User: The target is nucleoside 2-deoxyribosyltransferase from Azospirillaceae, and the binder is a 64-residue minibinder.
Target sequence: MSRPRLYLAGPDVFLPDPMAAAAAMKAICAELGLEGVFPIDAALAPAAGEPGTAFAARIRQANLDLIRGADGVIANCSPFRGPSVDDGTAYEMGYATALGKPVFPWAGDIRPLLQRTQARQYLAHDGRVWRDADQMEVEEFGLPVNLMLVDPATGPVAGSFERAAEAAANWFNRGL
Starting binder, the first reference: DDDDDSSYNKYILRYFKKKGFSYEKFKRFMKYFGVSDKVVKRIYKKFLKYYLEHKDDDIDDLLS

Backbone model:
Amino acid sequence: MSRPRLYLAGPDVFLPDPMAAAAAMKAICAELGLEGVFPIDAALAPAAGEPGTAFAARIRQANLDLIRGADGVIANCSPFRGPSVDDGTAYEMGYATALGKPVFPWAGDIRPLLQRTQARQYLAHDGRVWRDADQMEVEEFGLPVNLMLVDPATGPVAGSFERAAEAAANWFNRGL
Amino acid sequence: DDDDDSSYNKYILRYFKKKGFSYEKFKRFMKYFGVSDKVVKRIYKKFLKYYLEHKDDDIDDLLS
């Protein structure tokens, strides 16, 4: 009953069958002695006549409440609508971090961010750095995601959900 | 709560009622999450028991 609760941040709420995806992740968590908690998005419907912005605000607050009740976050940092992490996922990672809760990122593509970007768009080298079409530099810190999303204390971005869940399980078993 | 597995199993059941159920299909479903063969087999055994108990249930009633 006192299994660590992990909020399952990620763009998985946008899959064609998000509740089945949630169930798979929860089953993996259970095998590792964890309880997975999926974002509320797919479980809510708007009330009759509710404006879309009011509905969005309800989803947002409910998800923040789930993070506050969780012991940590497992975050899907796979490329989403481009080379970057889903905005909502990154926000939830920062929220958990501010609450002093560990975050365990994973991605289906853990290549350094330069390679994740080159796989998805044209980049030009200006003699010093690689730049996108808007002339913005692509950072080269050897990380698959923006540096703000990686906490050395919880380790690198894992290559799969199971690996991130293993990292979370190991974290909560430390000092037993 | 003894039934953590049953709280999410109904959504896996609904998925496989649409797609058809076999170990190979279950393994492909889990592969997206990078699950090891050992963990897939353990989850499969638990889910297979649930599947056999509930496969003929009205899925709408089960999800309500």
């Amino acid at each position: 009953m006192s299994r660590p609760r992990l909020y399952l941040a990620g763009p998985d709420v946008f899959l064609p069958d998000p509740m089945a995806a949630a169930a798979a992740m929860k089953a993996i968590c259970a095998e590792l002695g964890l309880e997975g908690v999926f974002p509320i998005d797919a479980a809510l419907a708007p009330a009759a006549g509710e404006p879309g912005t009011a509905f969005a605000a309800r989803i947002r607050q409910a998800n923040l409440d789930l993070i506050r009740g969780a012991d940590g976050v497992i975050a899907n940092c796979s490329p989403f609508r481009g080379p970057s992490v889903d905005d909502g996922t990154a926000y939830e990672m920062g929220y958990a971090t501010a609450l002093g809760k560990p975050v365990f990122p994973w991605a289906g593509d853990i290549r350094p961010l330069l390679q994740r970007t080159q796989a998805r768009q044209y980049l030009a080298h200006d003699g010093r750095v690689w730049r996108d079409a808007d002339q913005m530099e692509v950072e080269e810190f050897g990380l698959p995601v923006n540096l703000m999303l990686v906490d050395p204390a919880t380790g690198p971005v894992a290559g799969s959900f199971e690996r991130a869940a293993e990292a979370a399980a190991n974290w909560f078993n430390r000092g037993l | 709560d003894d039934d953590d597995d049953s709280s999410y199993n109904k959504y896996i059941l609904r998925y496989f009622k649409k797609k058809g159920f076999s170990y190979e299909k279950f393994k492909r479903f889990m592969k997206y999450f990078g699950v090891s063969d050992k963990v897939v087999k353990r989850i499969y055994k638990k889910f297979l028991k649930y599947y056999l108990e509930h496969k003929d249930d009205d899925i709408d009633d089960l999800l309500s």
The structures and binding changes discussed here are all computed by models; none of them has been measured. The first mutant carries D1V and Y11M. What do those residues do beforehand, and what happens?

Reply: D1 sits in the loose N-terminal stretch and has no steady contact with the target. Y11, on helix 1, lies against the target's M19. The double mutant is predicted to weaken binding greatly, so the reference stays as it is. The model no longer settles on a trustworthy placement, so no new contacts can be read. Losing the aromatic ring at 11 may matter, since methionine is greasy but flexible, though the pair can't be separated.

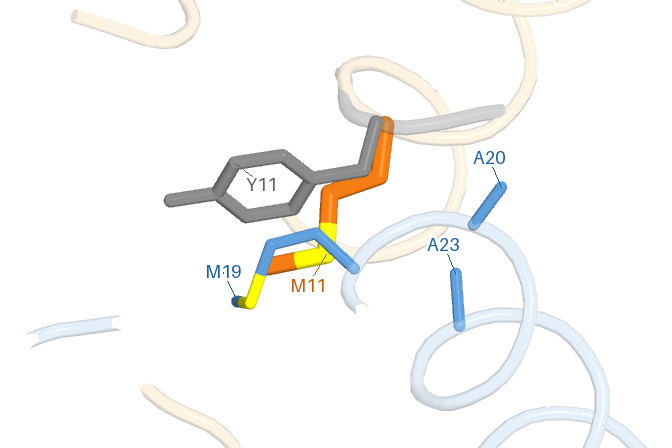
Close-up of Y11M beside the target's M19, A20 and A23, with the old side chain in gray, the new one in orange and the target in blue. Each close-up shows one of several predicted models, with close polar atoms joined by dashes; some don't hold up in repeat predictions, and the text doesn't count them.

User: Next, Y8F with V39R. What is at stake there?

Reply: Y8, on helix 1, touches the target's A23, K26 and A27. V39, on helix 3, rests against the target's E31 and E162. The calculation strongly disfavors this mutant, and the reference is unchanged. Yet the new contacts look respectable: F8 keeps A23 and A27 and swaps K26 for A24, while R39 forms salt bridges with the target's E162 and E166. Phenylalanine lacks tyrosine's polar hydroxyl, which may count next to a lysine. Even so, the contacts don't account for so large a loss.

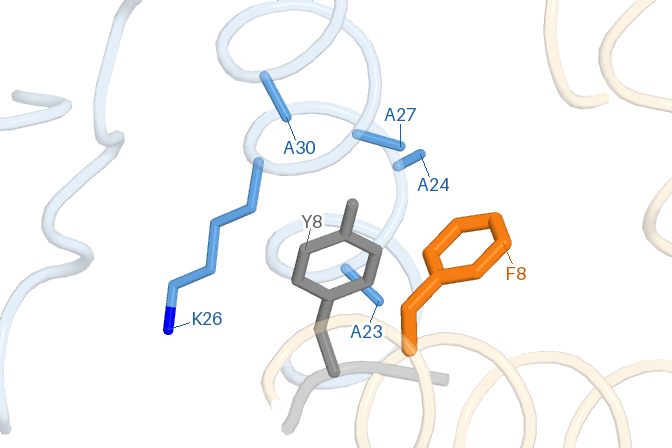
Close-up of Y8F with the target's A23, A24, K26, A27 and A30.

User: How about Y32K together with V35Y?

Reply: Y32 is on helix 2 and makes no steady contact with the target. V35 is in the loop between helices 2 and 3, against the target's I28. Binding is predicted to weaken greatly, so this mutant is dropped. Again the model gives no placement it can stand behind. One possible reason is size, because tyrosine is far bulkier than valine, but Y32K could equally be responsible.

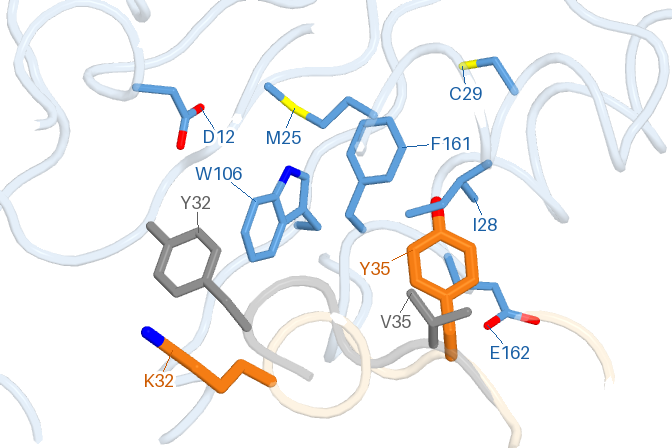
V35Y and Y32K laid onto the earlier design's pose, near the target's D12, M25, I28, C29, W106, F161 and E162.

User: The following mutant has K19R and V39I. What does each one replace?

Reply: K19, near the end of helix 1, has no steady partner on the target. V39 is the helix 3 residue resting against the target's E31 and E162. This mutant is predicted to strengthen binding, and it becomes the new reference, with both mutations carried forward. I39 keeps the same two neighbors, and R19 makes only a faint contact with the target's D17. Isoleucine is slightly larger than valine and just as nonpolar, so it may cover a little more surface. The two mutations arrive together, so neither can claim the gain.

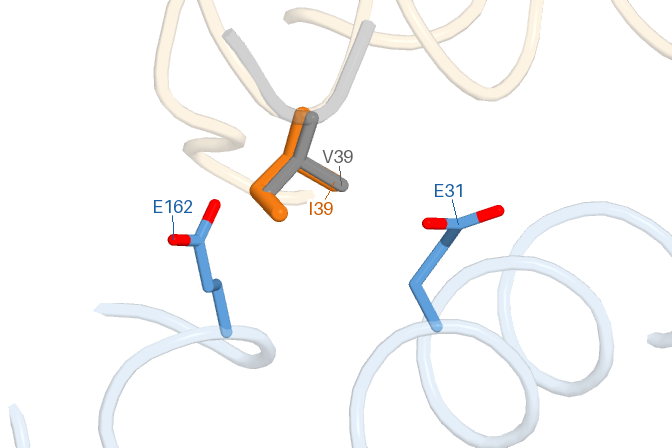
Close-up of V39I with the target's E31 and E162.

User: From that reference, D3E and F29L?

Reply: D3, in the N-terminal loop, forms a salt bridge with the target's R3. F29, on helix 2, sits against the target's A20 and A24. The mutant is disfavored by the calculation, plainly though not drastically, and the reference holds. Neither E3 nor L29 has a steady contact with the target, and the neighboring M30 loses its touch on the target's I28. A lost charge pair and a lost aromatic ring are both plausible causes.

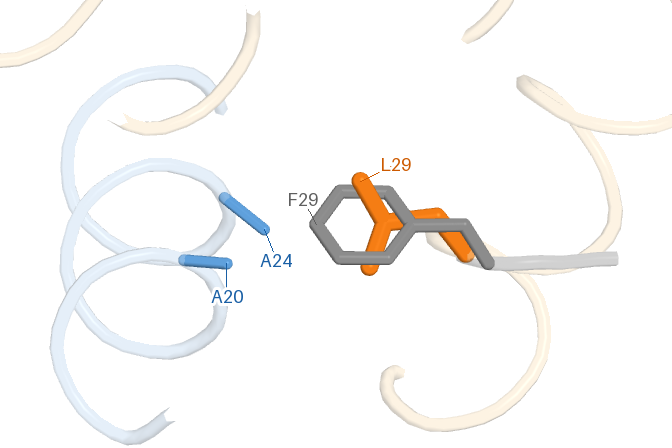
Close-up of F29L with the target's A20 and A24.

User: And F29I with F33Y?

Reply: F29 has the contacts just described. F33, further along helix 2, reaches the target's A21, A24, M25, I28 and F161, and its backbone also hydrogen-bonds with the backbone of F161. Predicted binding drops sharply, and the mutant is set aside. No reliable placement comes out of the model, so the new contacts are unknown. Isoleucine gives up the flat ring at 29, a likely contributor, but this mutant alone cannot say which mutation does the harm.

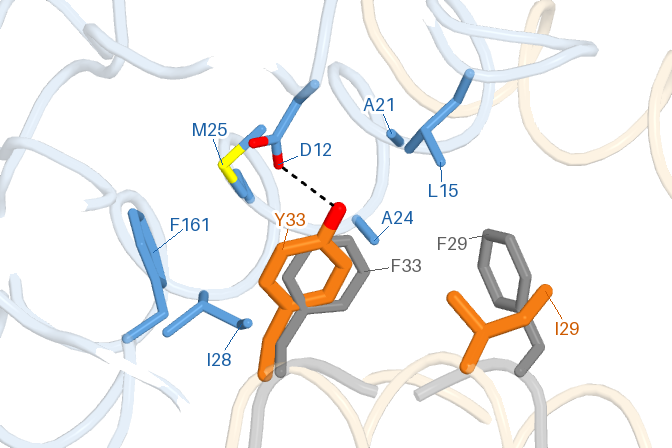
Close-up of F33Y and F29I near the target's D12, L15, A21, A24, M25, I28 and F161.

User: What if R14V is paired with V40T?

Reply: R14, on helix 1, forms a salt bridge with the target's D17. V40, on helix 3, has no steady contact with the target. The calculation sees next to no change, and the reference stays. V14 and T40 both lack steady target contacts. Elsewhere, Y32 picks up the target's L15 and M30 loses A24. The R14–D17 charge pair may simply be worth little here, perhaps because water competes well for exposed charges.

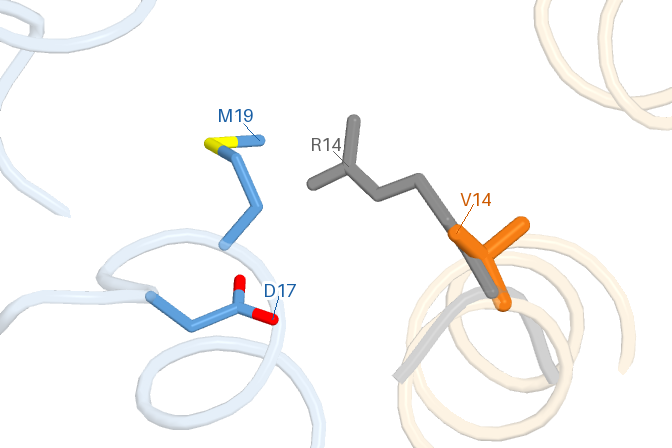
Close-up of R14V with the target's D17 and M19.

User: Now Y8L and Y11I, two tyrosines replaced at once. What do they hold?

Reply: Y8 still touches the target's A23, K26 and A27, and Y11 still lies against M19. Replacing both is predicted to weaken binding greatly, so the reference doesn't move. L8 retains A23 and K26 but loses A27, while I11 retains M19 and adds A23. Nonpolar contact therefore survives, but both aromatic rings are gone, and that is the likeliest cause. How the loss divides between the two positions is unknown.

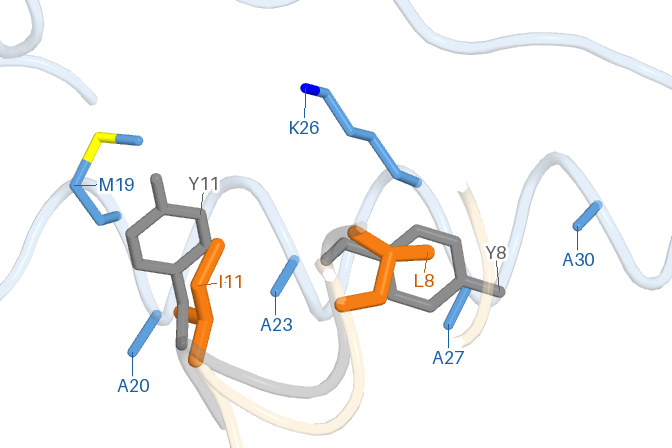
Close-up of Y8L and Y11I with the target's M19, A20, A23, K26, A27 and A30.

User: Then F29Y with V35A?

Reply: F29 sits against the target's A20 and A24, and V35 against I28. This mutant is favored by the calculation and becomes the reference, so later mutants carry both Y29 and A35. Y29 keeps its two alanines, and its side chain now hydrogen-bonds to their backbone. A35 still touches I28, although F33 lets go of that residue. Tyrosine keeps the ring and adds a polar group, which probably helps, but the smaller residue at 35 may help as well.

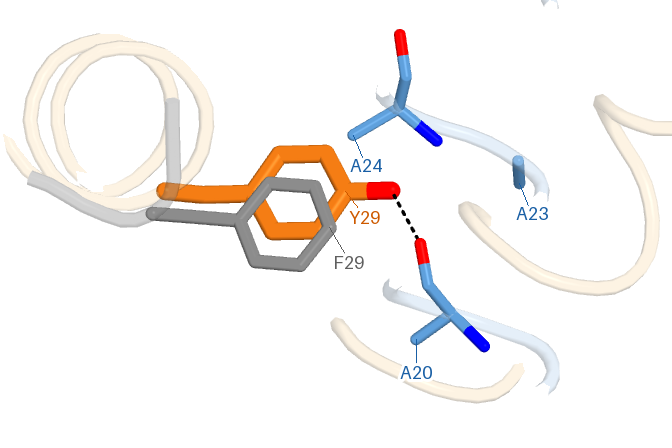
Close-up of F29Y with the target's A20, A23 and A24.

User: What does Y29L do now, alongside K18M?

Reply: Y29 has the ring contacts and the hydrogen bonds to A20 and A24. K18, on helix 1, has no steady target contact. Binding is predicted to stay about level, and the reference is kept. L29 only grazes A24, M18 still touches nothing steadily, Y15 gains the target's D17, and M30 loses I28. Such a visible loss at 29 would suggest a penalty, so the contacts don't explain the result. It also leaves open how much of the previous gain came from Y29.

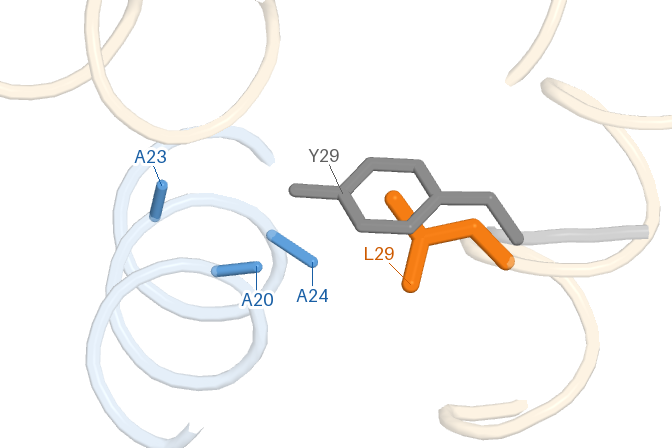
Close-up of Y29L with the target's A20, A23 and A24.

User: The next one is R14Y with K46I. Which partners are involved?

Reply: Both residues carry positive charge opposite a target acid: R14 pairs with D17, and K46, on helix 3, with E31. The mutant is predicted to weaken binding, and the reference remains. Y14 finds no steady contact and I46 hardly meets E31. Y8 shifts, gaining M19 and A22 but losing A27, I12 gains A20, and Y29 loses A24. A nonpolar isoleucine can't answer the charge on E31. Since R14V came out level, K46I is the stronger suspect, though not a proven one.

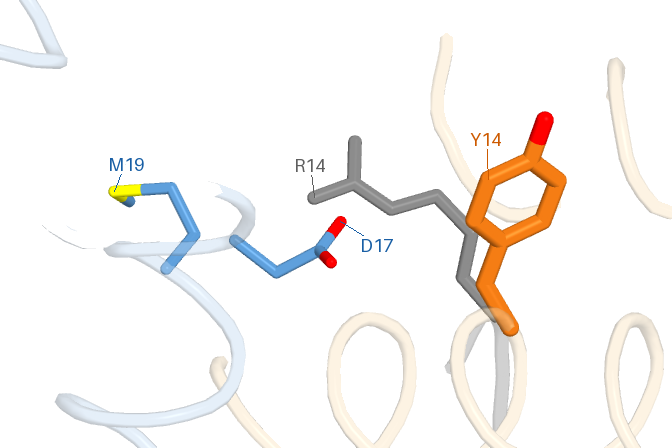
Close-up of R14Y with the target's D17 and M19.

User: Y8Q and Y11A?

Reply: These are again the helix 1 tyrosines, Y8 on A23, K26 and A27, and Y11 on M19. The calculation disfavors the mutant strongly, so it goes no further. Q8 keeps A23 and K26 without A27, and A11 still meets M19. Y15 gains D17, and one hydrogen bond from Y29 moves from A24 to A21. The rings are replaced by a polar chain and a very small one, so lost aromatic surface is a reasonable explanation for the pair.

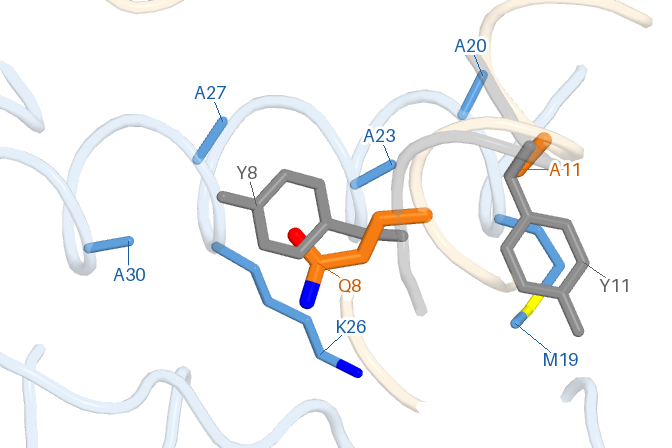
Close-up of Y8Q and Y11A with the target's M19, A20, A23, K26, A27 and A30.

User: R14Y comes back, this time with Y15L. What does Y15 do?

Reply: Y15, on helix 1, sits against the target's A20, while R14 has its salt bridge with D17. Predicted binding hardly shifts, and the reference stands. Y14 again lacks a steady contact, and L15 still covers A20. Y8 adds A30, and Y11 now touches D17 and hydrogen-bonds to it. Leucine is nonpolar enough to suit an alanine, and the new Y11 contact may offset the lost charge pair.

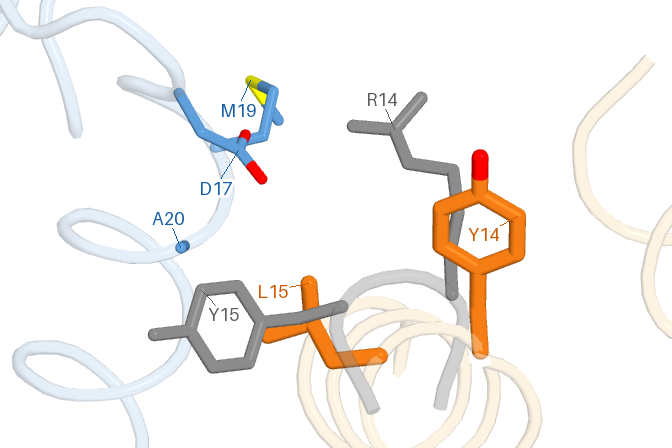
Close-up of Y15L and R14Y with the target's D17, M19 and A20.

User: How does Y8N with M30Q fare?

Reply: Y8 has its usual three contacts, and M30, on helix 2, lies against the target's A24 and I28. Binding is predicted to fall steeply, leaving the reference in place. N8 keeps A23 and K26 but not A27, and Q30 makes only slight contact with A24 and I28. One Y29 hydrogen bond again moves from A24 to A21. Both new side chains are polar where the target offers mostly nonpolar surface, so either or both could be to blame.

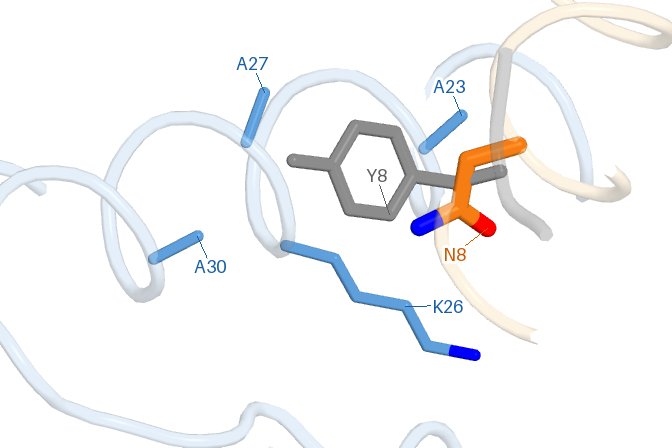
Close-up of Y8N with the target's A23, K26, A27 and A30.

User: And Y8W with F33Y?

Reply: Y8 touches A23, K26 and A27; F33 in this reference touches A21, A24 and M25. The mutant scarcely differs from the reference in predicted binding, so nothing is carried forward. W8 keeps all three contacts and adds A30. Y33 keeps A21 and A24 but loses M25, while I39 gains I28 and L32. Tryptophan, like tyrosine, combines an aromatic ring system with a polar group, which may be why position 8 tolerates it.

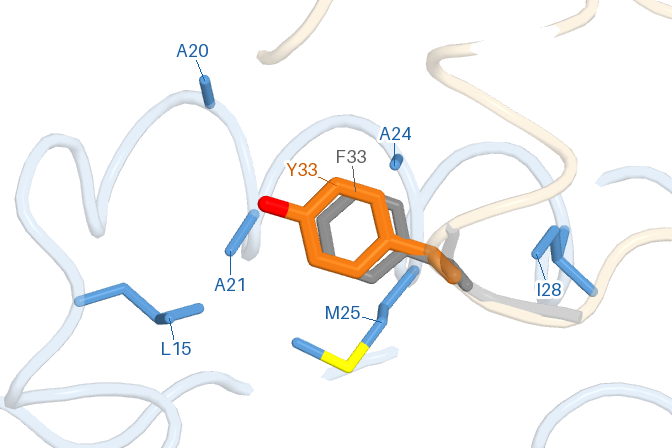
Close-up of F33Y with the target's L15, A20, A21, A24, M25 and I28.

User: Y8E with R42I puts a negative charge near K26. What results?

Reply: Besides Y8's contacts, R42 matters here: on helix 3, it forms a salt bridge with the target's E31. The calculation disfavors this mutant, and the reference is retained. E8 does form a salt bridge with K26, but it loses A27. I42 touches E31 without any charge pairing. Y15 gains D17, and a Y29 hydrogen bond moves from A24 to A21. The new charge pair apparently doesn't make up for the lost ring and the lost R42–E31 pair, whose shares remain unknown.

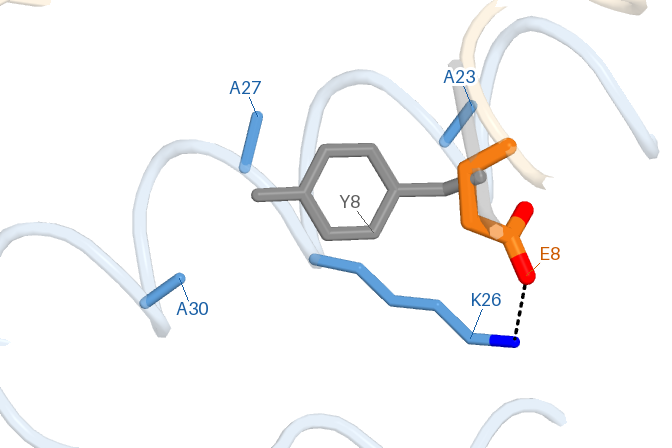
Close-up of Y8E with the target's A23, K26, A27 and A30.

User: What about D5Q and I39S?

Reply: D5, at the start of helix 1, forms a salt bridge with the target's R3, and I39 rests against E31 and E162. Predicted binding is essentially unchanged, and so is the reference. Q5 brushes R3 and A30, S39 hydrogen-bonds to E162, and F33 gains L15. Serine's polar group can satisfy an acid that isoleucine only covers, which may balance the smaller surface.

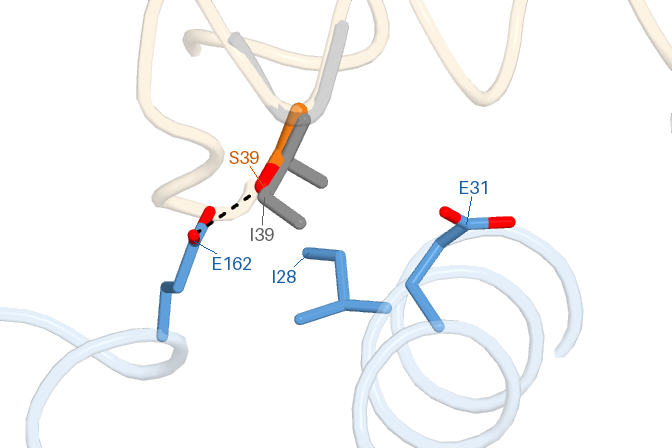
Close-up of I39S with the target's I28, E31 and E162.

User: And D5S with I39N?

Reply: The same two residues change, with the same starting contacts. This mutant, too, is predicted to bind about as well as the reference, which is kept. S5 has no steady contact with the target. N39 still touches E31 and E162 and adds a hydrogen bond to E162. As with serine, a small polar side chain seems acceptable beside these acids.

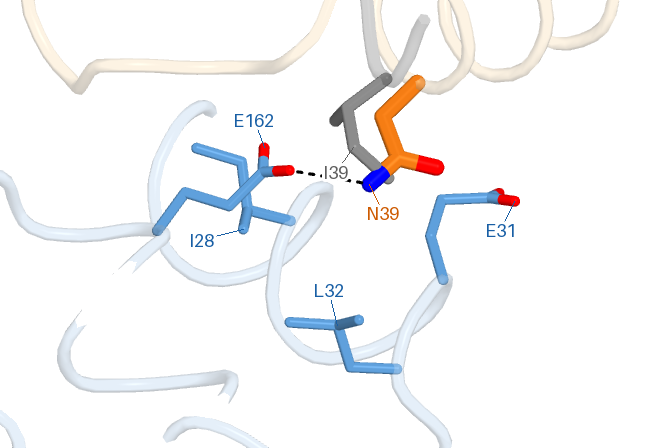
Close-up of I39N with the target's I28, E31, L32 and E162.

User: Which design finishes as the overall best?

Reply: It is the reference carrying K19R, V39I, F29Y and V35A, predicted to bind far more strongly than the starting design.
Final binder sequence: DDDDDSSYNKYILRYFKKRGFSYEKFKRYMKYFGASDKIVKRIYKKFLKYYLEHKDDDIDDLLS

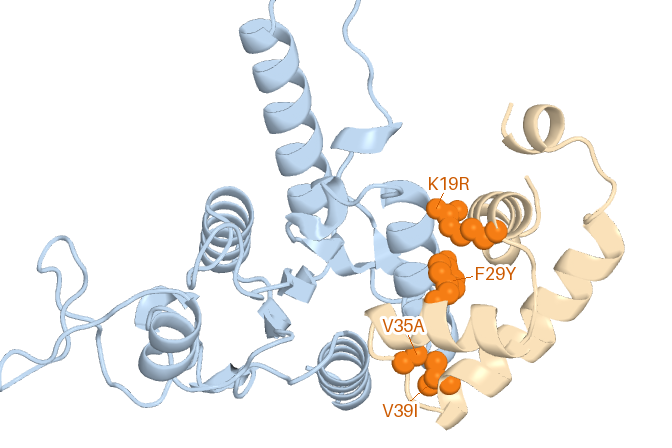
The whole final complex, with the target in pale blue, the binder in pale orange and the side chains that differ from the start as orange spheres.

User: So what does this target want from a binder?

Reply: The predictions favor a mostly nonpolar, partly aromatic face against the target's alanine-rich helix, with positive charge near its acids.

On helix 1, keep a tyrosine at 8. Phenylalanine, leucine, glutamine, asparagine and glutamate all appear in weakened mutants, and only tryptophan comes out level. Keep Y11 on M19 as well: methionine, isoleucine and alanine each appear in a greatly weakened mutant, though always with a partner mutation. Y15 is more forgiving, since leucine is tolerated.

On helix 2, tyrosine is a sound choice at 29, where it joins ring contact to hydrogen bonds, but leucine later came out level, so the need isn't settled. F33 offers nonpolar contact, and its change to tyrosine is harmful in one pairing and neutral in another. A nonpolar M30 looks safer than glutamine. In the loop, a small residue at 35 is favored beside I28, and a bulky tyrosine is suspect.

On helix 3, position 39 accepts isoleucine, serine or asparagine, while arginine appears only in a much weaker mutant. R42 and K46 both face E31, and replacing either with isoleucine accompanies weaker predicted binding, so positive charge is the prudent choice. By contrast, the salt bridges from R14 to D17 and from D5 to R3 seem dispensable.

What to avoid, then, is trading the helix 1 tyrosines for smaller or non-aromatic side chains, or counting on a new salt bridge to repay lost contact. Most of these mutations were paired, so single mutants would be the way to settle the individual shares.